# Mutations in a nanobody against a Chloroflexota HEPN domain protein

The starting design was a 120-residue nanobody, modelled with all three binding loops (CDRs) against a helical face and adjoining loops of a HEPN domain-containing protein from Chloroflexota. All structures and mutational effects were inferred by computation, and none was measured.

Target: MSFDWSDYLKLAEALTRDPVSPGPEEASLRTAISRAYYAAYRSASNLAASRGEIVPSGLASDHGLVIAHFRNATDPARRKIGAGLSRLRGNRNKADYDDVFTGRPADTARSSVALARNILNALGSL

Starting nanobody: QVQLQESGGGLVQPGGSLRLSCTASESLSSILYMGWYRQISGKERELVARINTQVGRTDYSDSVKGRFTITRDNTKNTVYLQMNSLKRGDTAVYYCNALVVSEDSDENIWGQGTQVTVSS

Folding the sequences together gives this model.
Amino acid sequence: MSFDWSDYLKLAEALTRDPVSPGPEEASLRTAISRAYYAAYRSASNLAASRGEIVPSGLASDHGLVIAHFRNATDPARRKIGAGLSRLRGNRNKADYDDVFTGRPADTARSSVALARNILNALGSL
Amino acid sequence: QVQLQESGGGLVQPGGSLRLSCTASESLSSILYMGWYRQISGKERELVARINTQVGRTDYSDSVKGRFTITRDNTKNTVYLQMNSLKRGDTAVYYCNALVVSEDSDENIWGQGTQVTVSS
């Protein structure tokens, strides 16, 4: 039974609503930001691959491949998905790698979750 | 850093044919799309034809469908544009383009441009 990547979005929603507190509240929110991206990214990658539109390598370079594929599509719906994935990846990079989180993590988590939800819905309508 | 070598082009009468080619300096594995845009004098560059280098899918502008055909030779990192039934409105500078994808960005790389002139 293959993993349902939308479950990462469900986890991200839960962590955004009820972050672990006191103590690792920011870690909960950073986790939500990161998992929201991966829910959207993996779902987009799997859809594009299943339709024969890309051939993912299984390597880290796939992030760029998937995002570029959508961003440079001829149809506006795919381009909007690509723009959203790029924004989510930027938020994930901050959440996963920056020692100091610029901005408010709770706001970024809410926006990342909302955007990831919109992307999953858009992928379902393709 | 990817470089593009263009060849082809020139002067041809209406109804004639030309073939353009473009070779990338690196393996197509880092390139998602290759193809041509054209710039008609006084206008912005517009897509003519491109091919997805991984899966071979093609995109054509409506103005060239049925007349132009893009193909690829992955072993030579080369794409070809066969231009048939040329019209005066096809007169333009044709630029080879490659969309190069890296881990964190995508970038359009352009050739120097090749003049195609359709005139009697």

Numbering is sequential along each chain and follows no antibody scheme. In CDR1, Leu32 packed on target Ala68 and His69. In CDR2, Arg50, Asn52, Gln54 and Arg57 hydrogen-bonded to the target backbone at Asn72, Glu53, Val55 and Arg51, respectively, while binder Val55 lay against target Glu53 and Ile54. CDR3 reached target Gly64, Ala68, Arg71, Asn72 and Arg89.

Every mutation was in the binder. Each mutant was built from and compared with the baseline, the best design up to that point.

## N52F+L99F+D104Y

N52F+L99F+D104Y was expected to weaken the complex greatly. In the baseline, Asn52 bonded to the backbone of target Glu53, Leu99 packed on target Asn72, and Asp104 grazed target Arg89. With aromatic rings at all three positions, no reliable binding arrangement emerged, and no single mutation could be blamed.

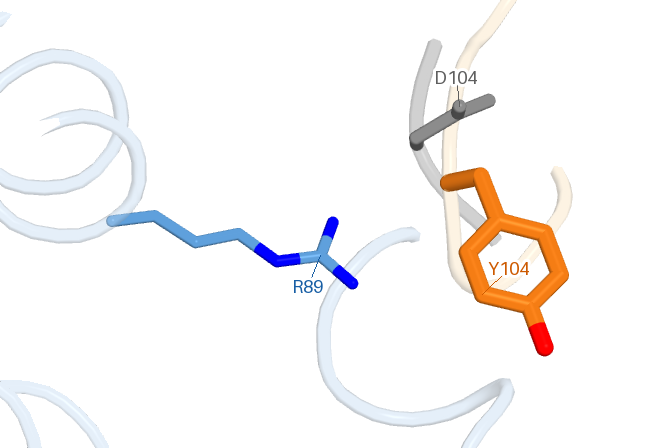
D104Y overlaid on the baseline pose near target Arg89, with the old side chain gray, the new one orange and target residues blue. In every panel, a dashed line is a polar contact in that particular model; the text follows the consensus of the predictions, so the two can differ.

## Q54M

The predicted effect of Q54M was stronger binding. Gln54 had bonded to the backbone of target Val55 and touched target Leu65. Methionine gave up the hydrogen bond but packed on target Ile54, Val55 and Leu65, and binder Leu32 also reached Leu65. This nonpolar patch may have suited methionine better than glutamine's amide. The mutant became the baseline.

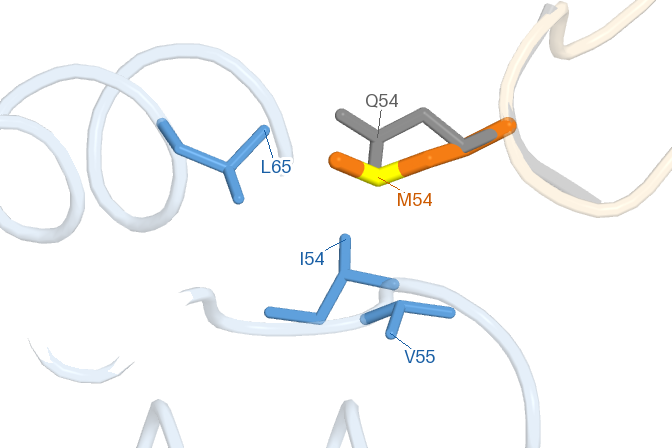
Q54M beside target Ile54, Val55 and Leu65.

## D106E

Following D106E, predicted binding was essentially unchanged. Glutamate, one carbon longer, kept aspartate's salt bridge to target Arg71, hydrogen bond to Asn72 and packing on Ala68. Binder Glu103 also gained contact with target Ala60, without evident benefit. Asp106 was retained.

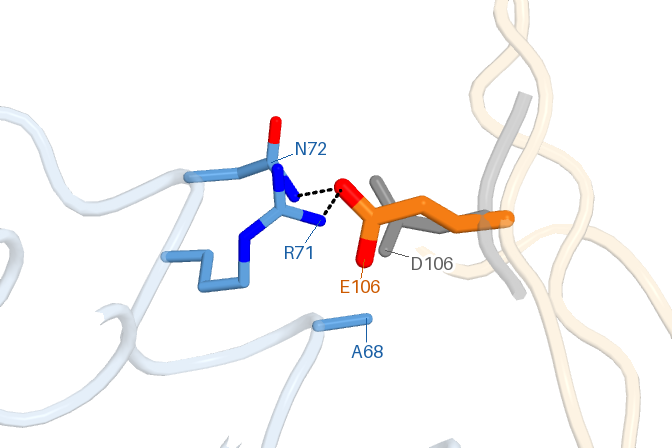
D106E with target Ala68, Arg71 and Asn72.

## N52R+V55R+R57N

N52R+V55R+R57N was predicted to leave the complex far weaker. The original CDR2 residues had held the target loop from Arg51 to Ile54 through two hydrogen bonds and valine packing. The mutant could not be placed with confidence. Two new arginines may have crowded the loop, or Asn57 may have fallen short of it.

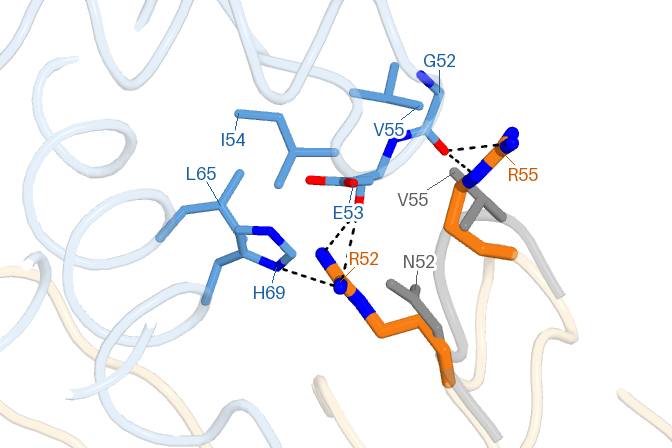
V55R and N52R with target Gly52 to Val55, Leu65 and His69.

## V101F

The expected effect of V101F was tighter binding. Valine in CDR3 had packed on target Gly64 and Ala68, whereas phenylalanine lay on Gly64 and Leu65, and binder Glu103 gained contact with target Ala60. Glycine leaves the helix surface exposed, which plausibly made room for a flat ring beside the leucine. The mutation was carried forward.

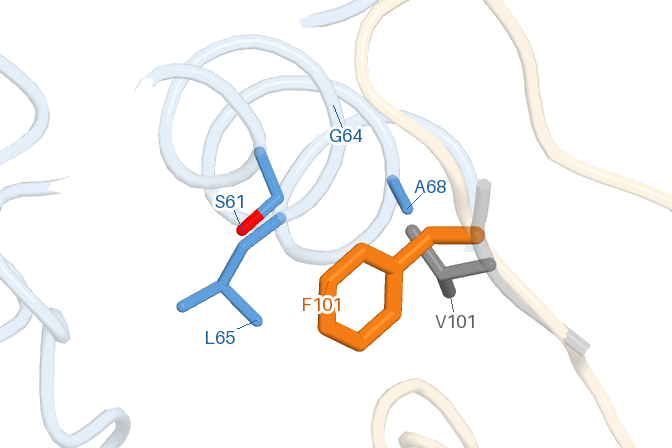
V101F with target Ser61, Gly64, Leu65 and Ala68.

## L99D

After L99D, modelled binding was severely impaired. Leu99 had packed on target Asn72, and with aspartate no dependable pose was found. A shorter, charged side chain probably could not replace that packing and may have been costly to bury.

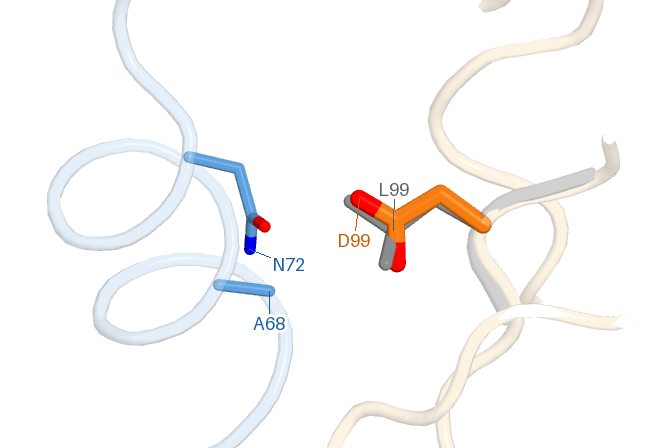
L99D superimposed on the baseline pose near target Ala68 and Asn72.

## N52Q

N52Q was expected to weaken the complex sharply. Glutamine still bonded to the backbone of target Glu53, but binder Met54 lost target Val55 and Leu65, and binder Leu32 also lost Leu65. The extra carbon may have preserved the bond only by displacing neighboring residues, suggesting that side-chain length mattered here.

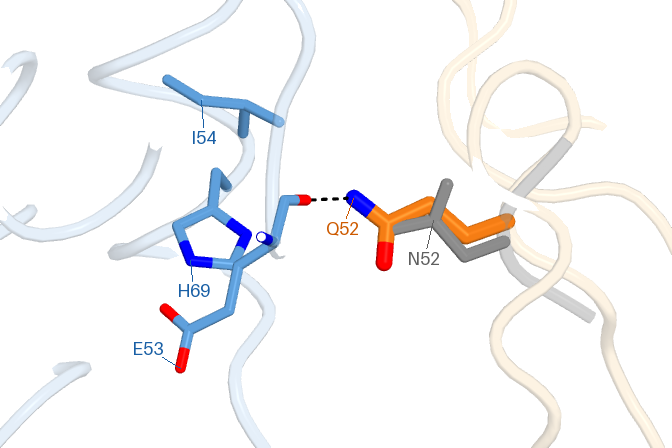
N52Q with target Glu53, Ile54 and His69.

## Y33N+S102T+S105L

The computed effect of Y33N+S102T+S105L was much weaker binding. The original residues made only glancing contacts: Tyr33 with target His69, Ser102 with Ser61 and Gly64, and Ser105 with Arg89. The mutant nevertheless had no reliable pose, a result those contacts did not explain.

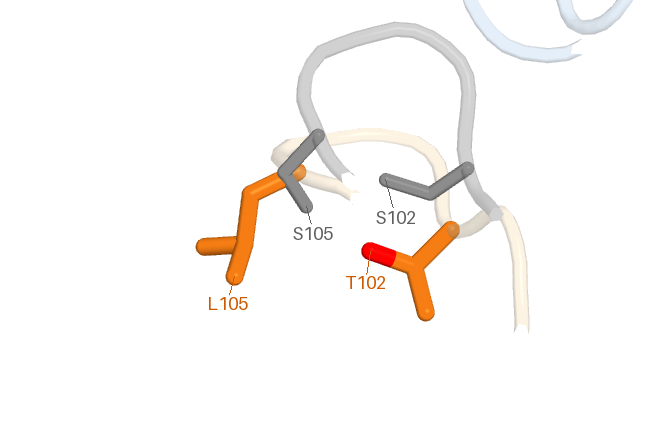
S102T and S105L overlaid on the baseline pose, with no target residue near enough to be drawn.

## L32I

Following L32I, the complex showed weaker predicted binding. Isoleucine kept leucine's packing on target Leu65 and His69 but lost Ala68, and binder Asp106 lost its bond to target Asn72. New contacts from binder Tyr33 to target His69 and binder Phe101 to target Ser61 did not compensate. Branching nearer the backbone apparently fitted this helix less well.

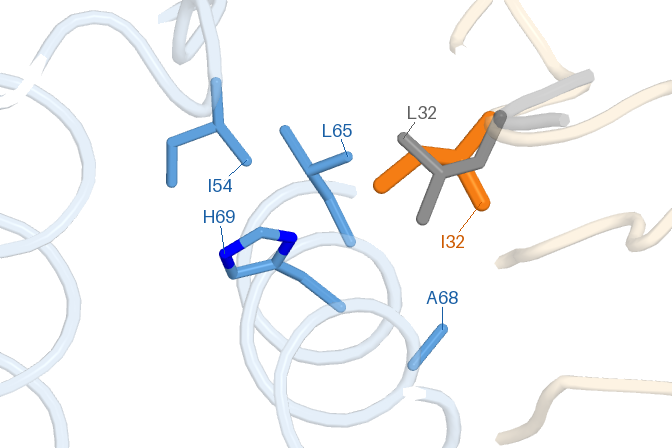
L32I with target Ile54, Leu65, Ala68 and His69.

## L32Y

L32Y was predicted to destabilize the complex markedly. Leucine had rested on target Leu65, Ala68 and His69, whereas the tyrosine mutant could not be confidently positioned. Together with L32I, this suggested a site shaped closely to leucine, with little room for a ring.

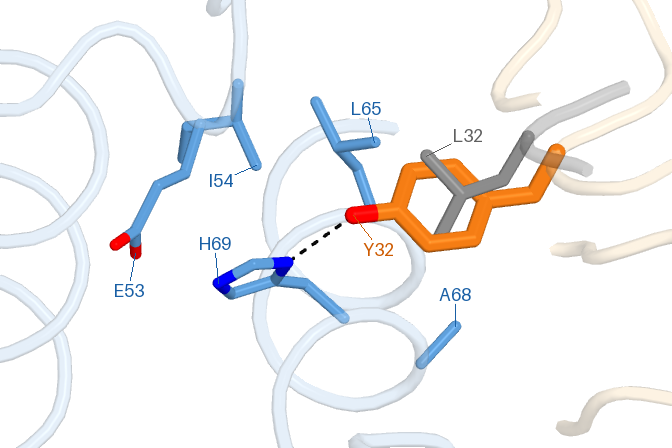
L32Y with target Glu53, Ile54, Leu65, Ala68 and His69.

## V55I+L99A+D104P

The expected effect of V55I+L99A+D104P was far weaker binding. In the baseline, binder Val55 packed on target Gly52 to Ile54, Leu99 met target Asn72, and the Asp104 backbone bonded to target Arg89. No trustworthy pose remained. Added bulk at 55, lost packing at 99 or proline's constraint on CDR3 could each have contributed.

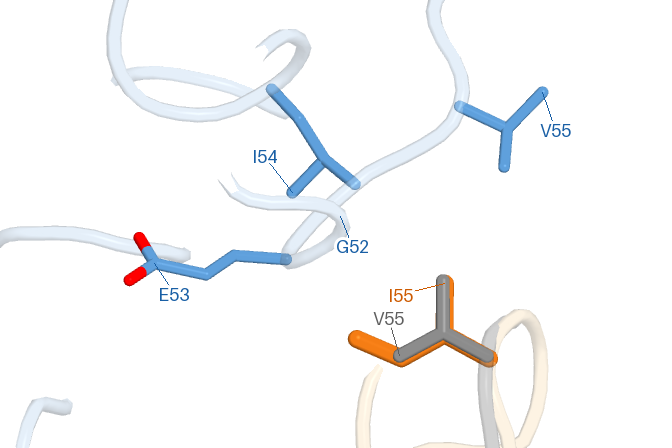
V55I laid onto the baseline pose beside target Gly52 to Val55.

## L28F+S30H+D106A

With L28F+S30H+D106A, modelled binding improved. In CDR1, neither leucine nor phenylalanine at 28 made steady target contact, while His30, unlike serine, brushed target Ser61. Ala106 only grazed target Ala68, giving up the salt bridge to Arg71 and the bond to Asn72. Binder Phe101 gained packing on target Ser61. The gain could not be assigned to one mutation, but the salt bridge was evidently dispensable in this combination. All three entered the baseline.

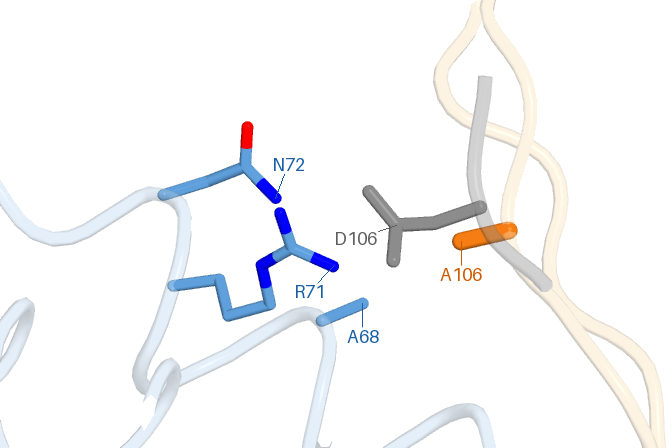
D106A with target Ala68, Arg71 and Asn72.

## V55R

V55R was expected to weaken the complex substantially. Binder Val55 had packed on target Glu53 and Ile54. Arginine bonded to the backbone of target Gly52 and touched target Gly52, Glu53 and Val55, but lost Ile54. The new contacts apparently could not replace a compact nonpolar fit against that isoleucine.

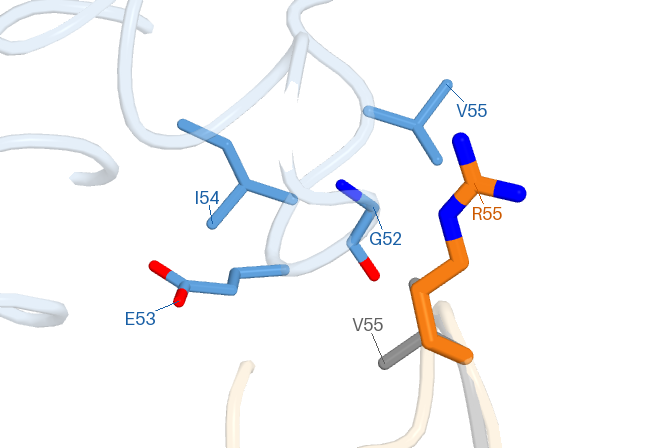
Binder V55R beside target Gly52 to Val55.

## V55N

The predicted effect of V55N was weaker binding, though the drop was smaller than with arginine. Asparagine also bonded to the backbone of target Gly52, but lost valine's packing on Glu53 and Ile54. Both polar replacements thus gave up Ile54, a plausible shared cause. Valine was kept.

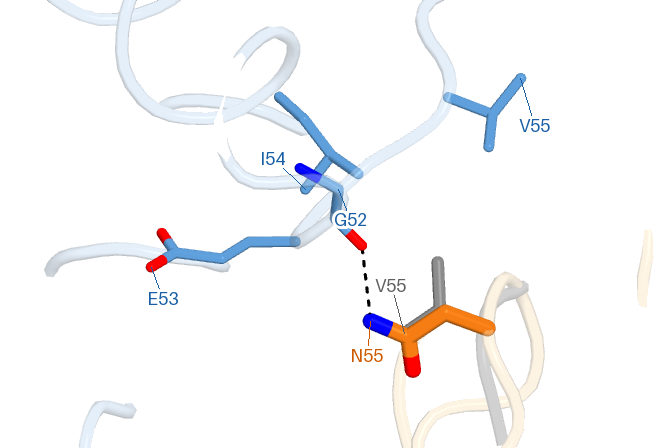
Binder V55N beside target Gly52 to Val55.

## F101V

Following the reversion F101V, predicted binding was much poorer. Valine returned to target Gly64 and Ala68, losing the ring's contacts with Ser61 and Leu65. This supported the inference that broad coverage of the helix mattered, and Phe101 stayed.

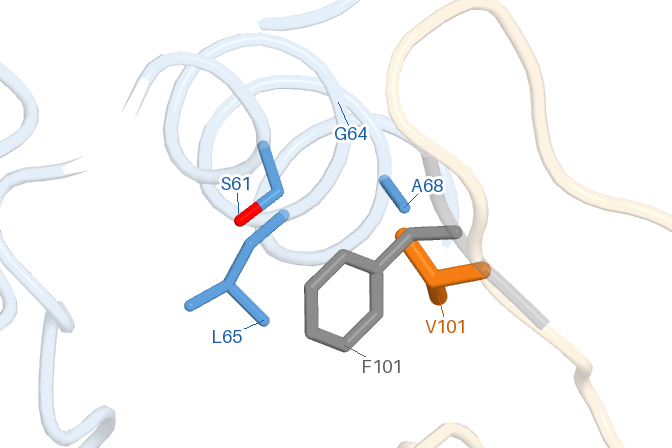
F101V with target Ser61, Gly64, Leu65 and Ala68.

## M54H

M54H was expected to leave the complex about as stable. Methionine had packed on target Ile54, Val55 and Leu65, whereas histidine only skimmed Leu65, which binder Leu32 also lost. A new hydrogen bond from binder His30 to target Ser61 may have compensated, but the contacts did not clearly explain the tie. Met54 was retained.

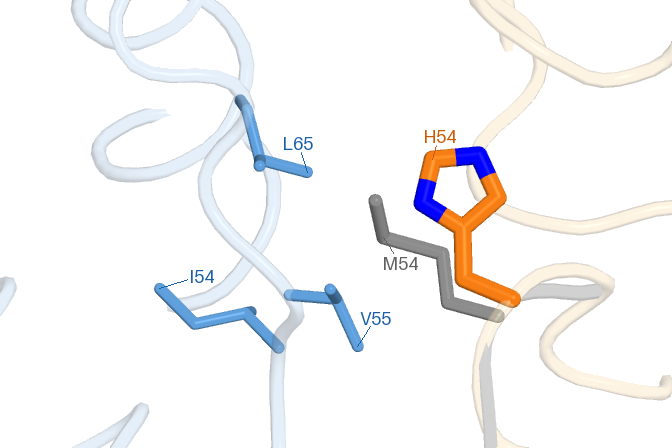
M54H with target Ile54, Val55 and Leu65.

## L32F+R57H+D104Q

The modelled effect of L32F+R57H+D104Q was a large loss of binding. In the baseline, Leu32 packed on target Leu65, Ala68 and His69, Arg57 bonded to the backbone of target Arg51, and Asp104 held target Arg89 through a backbone hydrogen bond and a salt bridge. The mutant gave no reliable pose. A ring at 32 recalled L32Y, but the shorter side chain at 57 or lost charge at 104 could also have been responsible.

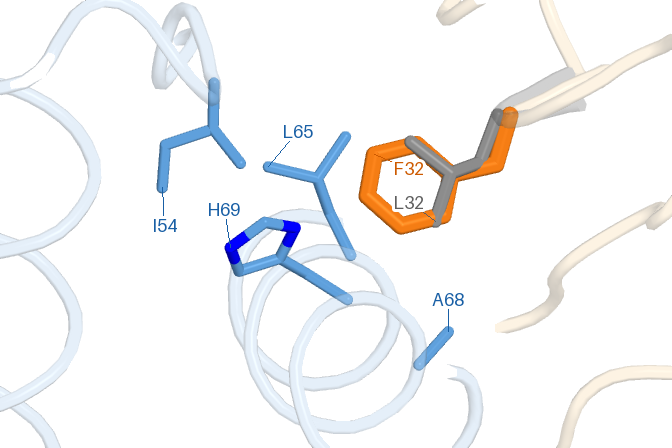
L32F with target Ile54, Leu65, Ala68 and His69.

## The resulting design

The best design carried L28F+S30H+Q54M+V101F+D106A. Its interface was modelled with confidence, and its predicted binding was far better than that of the starting design.

Final nanobody: QVQLQESGGGLVQPGGSLRLSCTASESFSHILYMGWYRQISGKERELVARINTMVGRTDYSDSVKGRFTITRDNTKNTVYLQMNSLKRGDTAVYYCNALVFSEDSAENIWGQGTQVTVSS

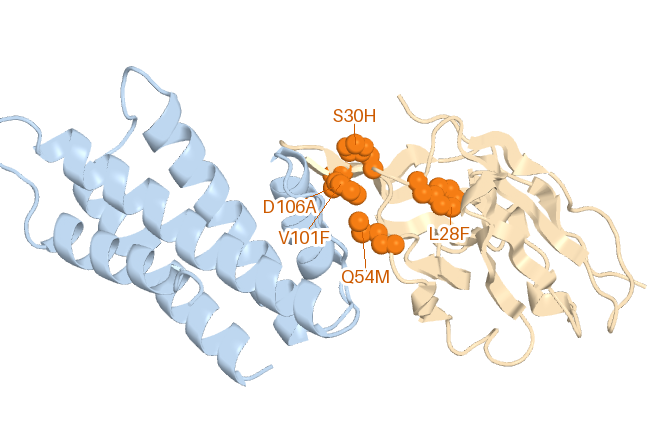
The final complex, with the target pale blue, the binder pale orange and side chains differing from the start as orange spheres.

## What the predictions favored

The predictions favored closely fitted nonpolar side chains on the target helix: Phe101 over Ser61, Gly64 and Leu65, Leu32 on Leu65, Ala68 and His69, and Leu99 against Asn72. At the adjoining target loop, they favored binder Val55 against Ile54 and a short amide, Asn52, bonded to the Glu53 backbone. Binder position 54 was more permissive, with methionine preferred to glutamine and histidine about equal to methionine.

Binder Arg50 and Arg57 bonded to the target backbone, as did the Ser102 backbone at target Gly64, while binder Glu103 and Asp104 engaged target Arg89. None of these was tested alone. The salt bridge from binder position 106 was not required in the final combination.

The predictions argued against isoleucine or tyrosine at binder position 32, a longer side chain at 52, polar replacements at 55, aspartate at 99 and valine at 101. A new hydrogen bond generally did not make up for lost packing.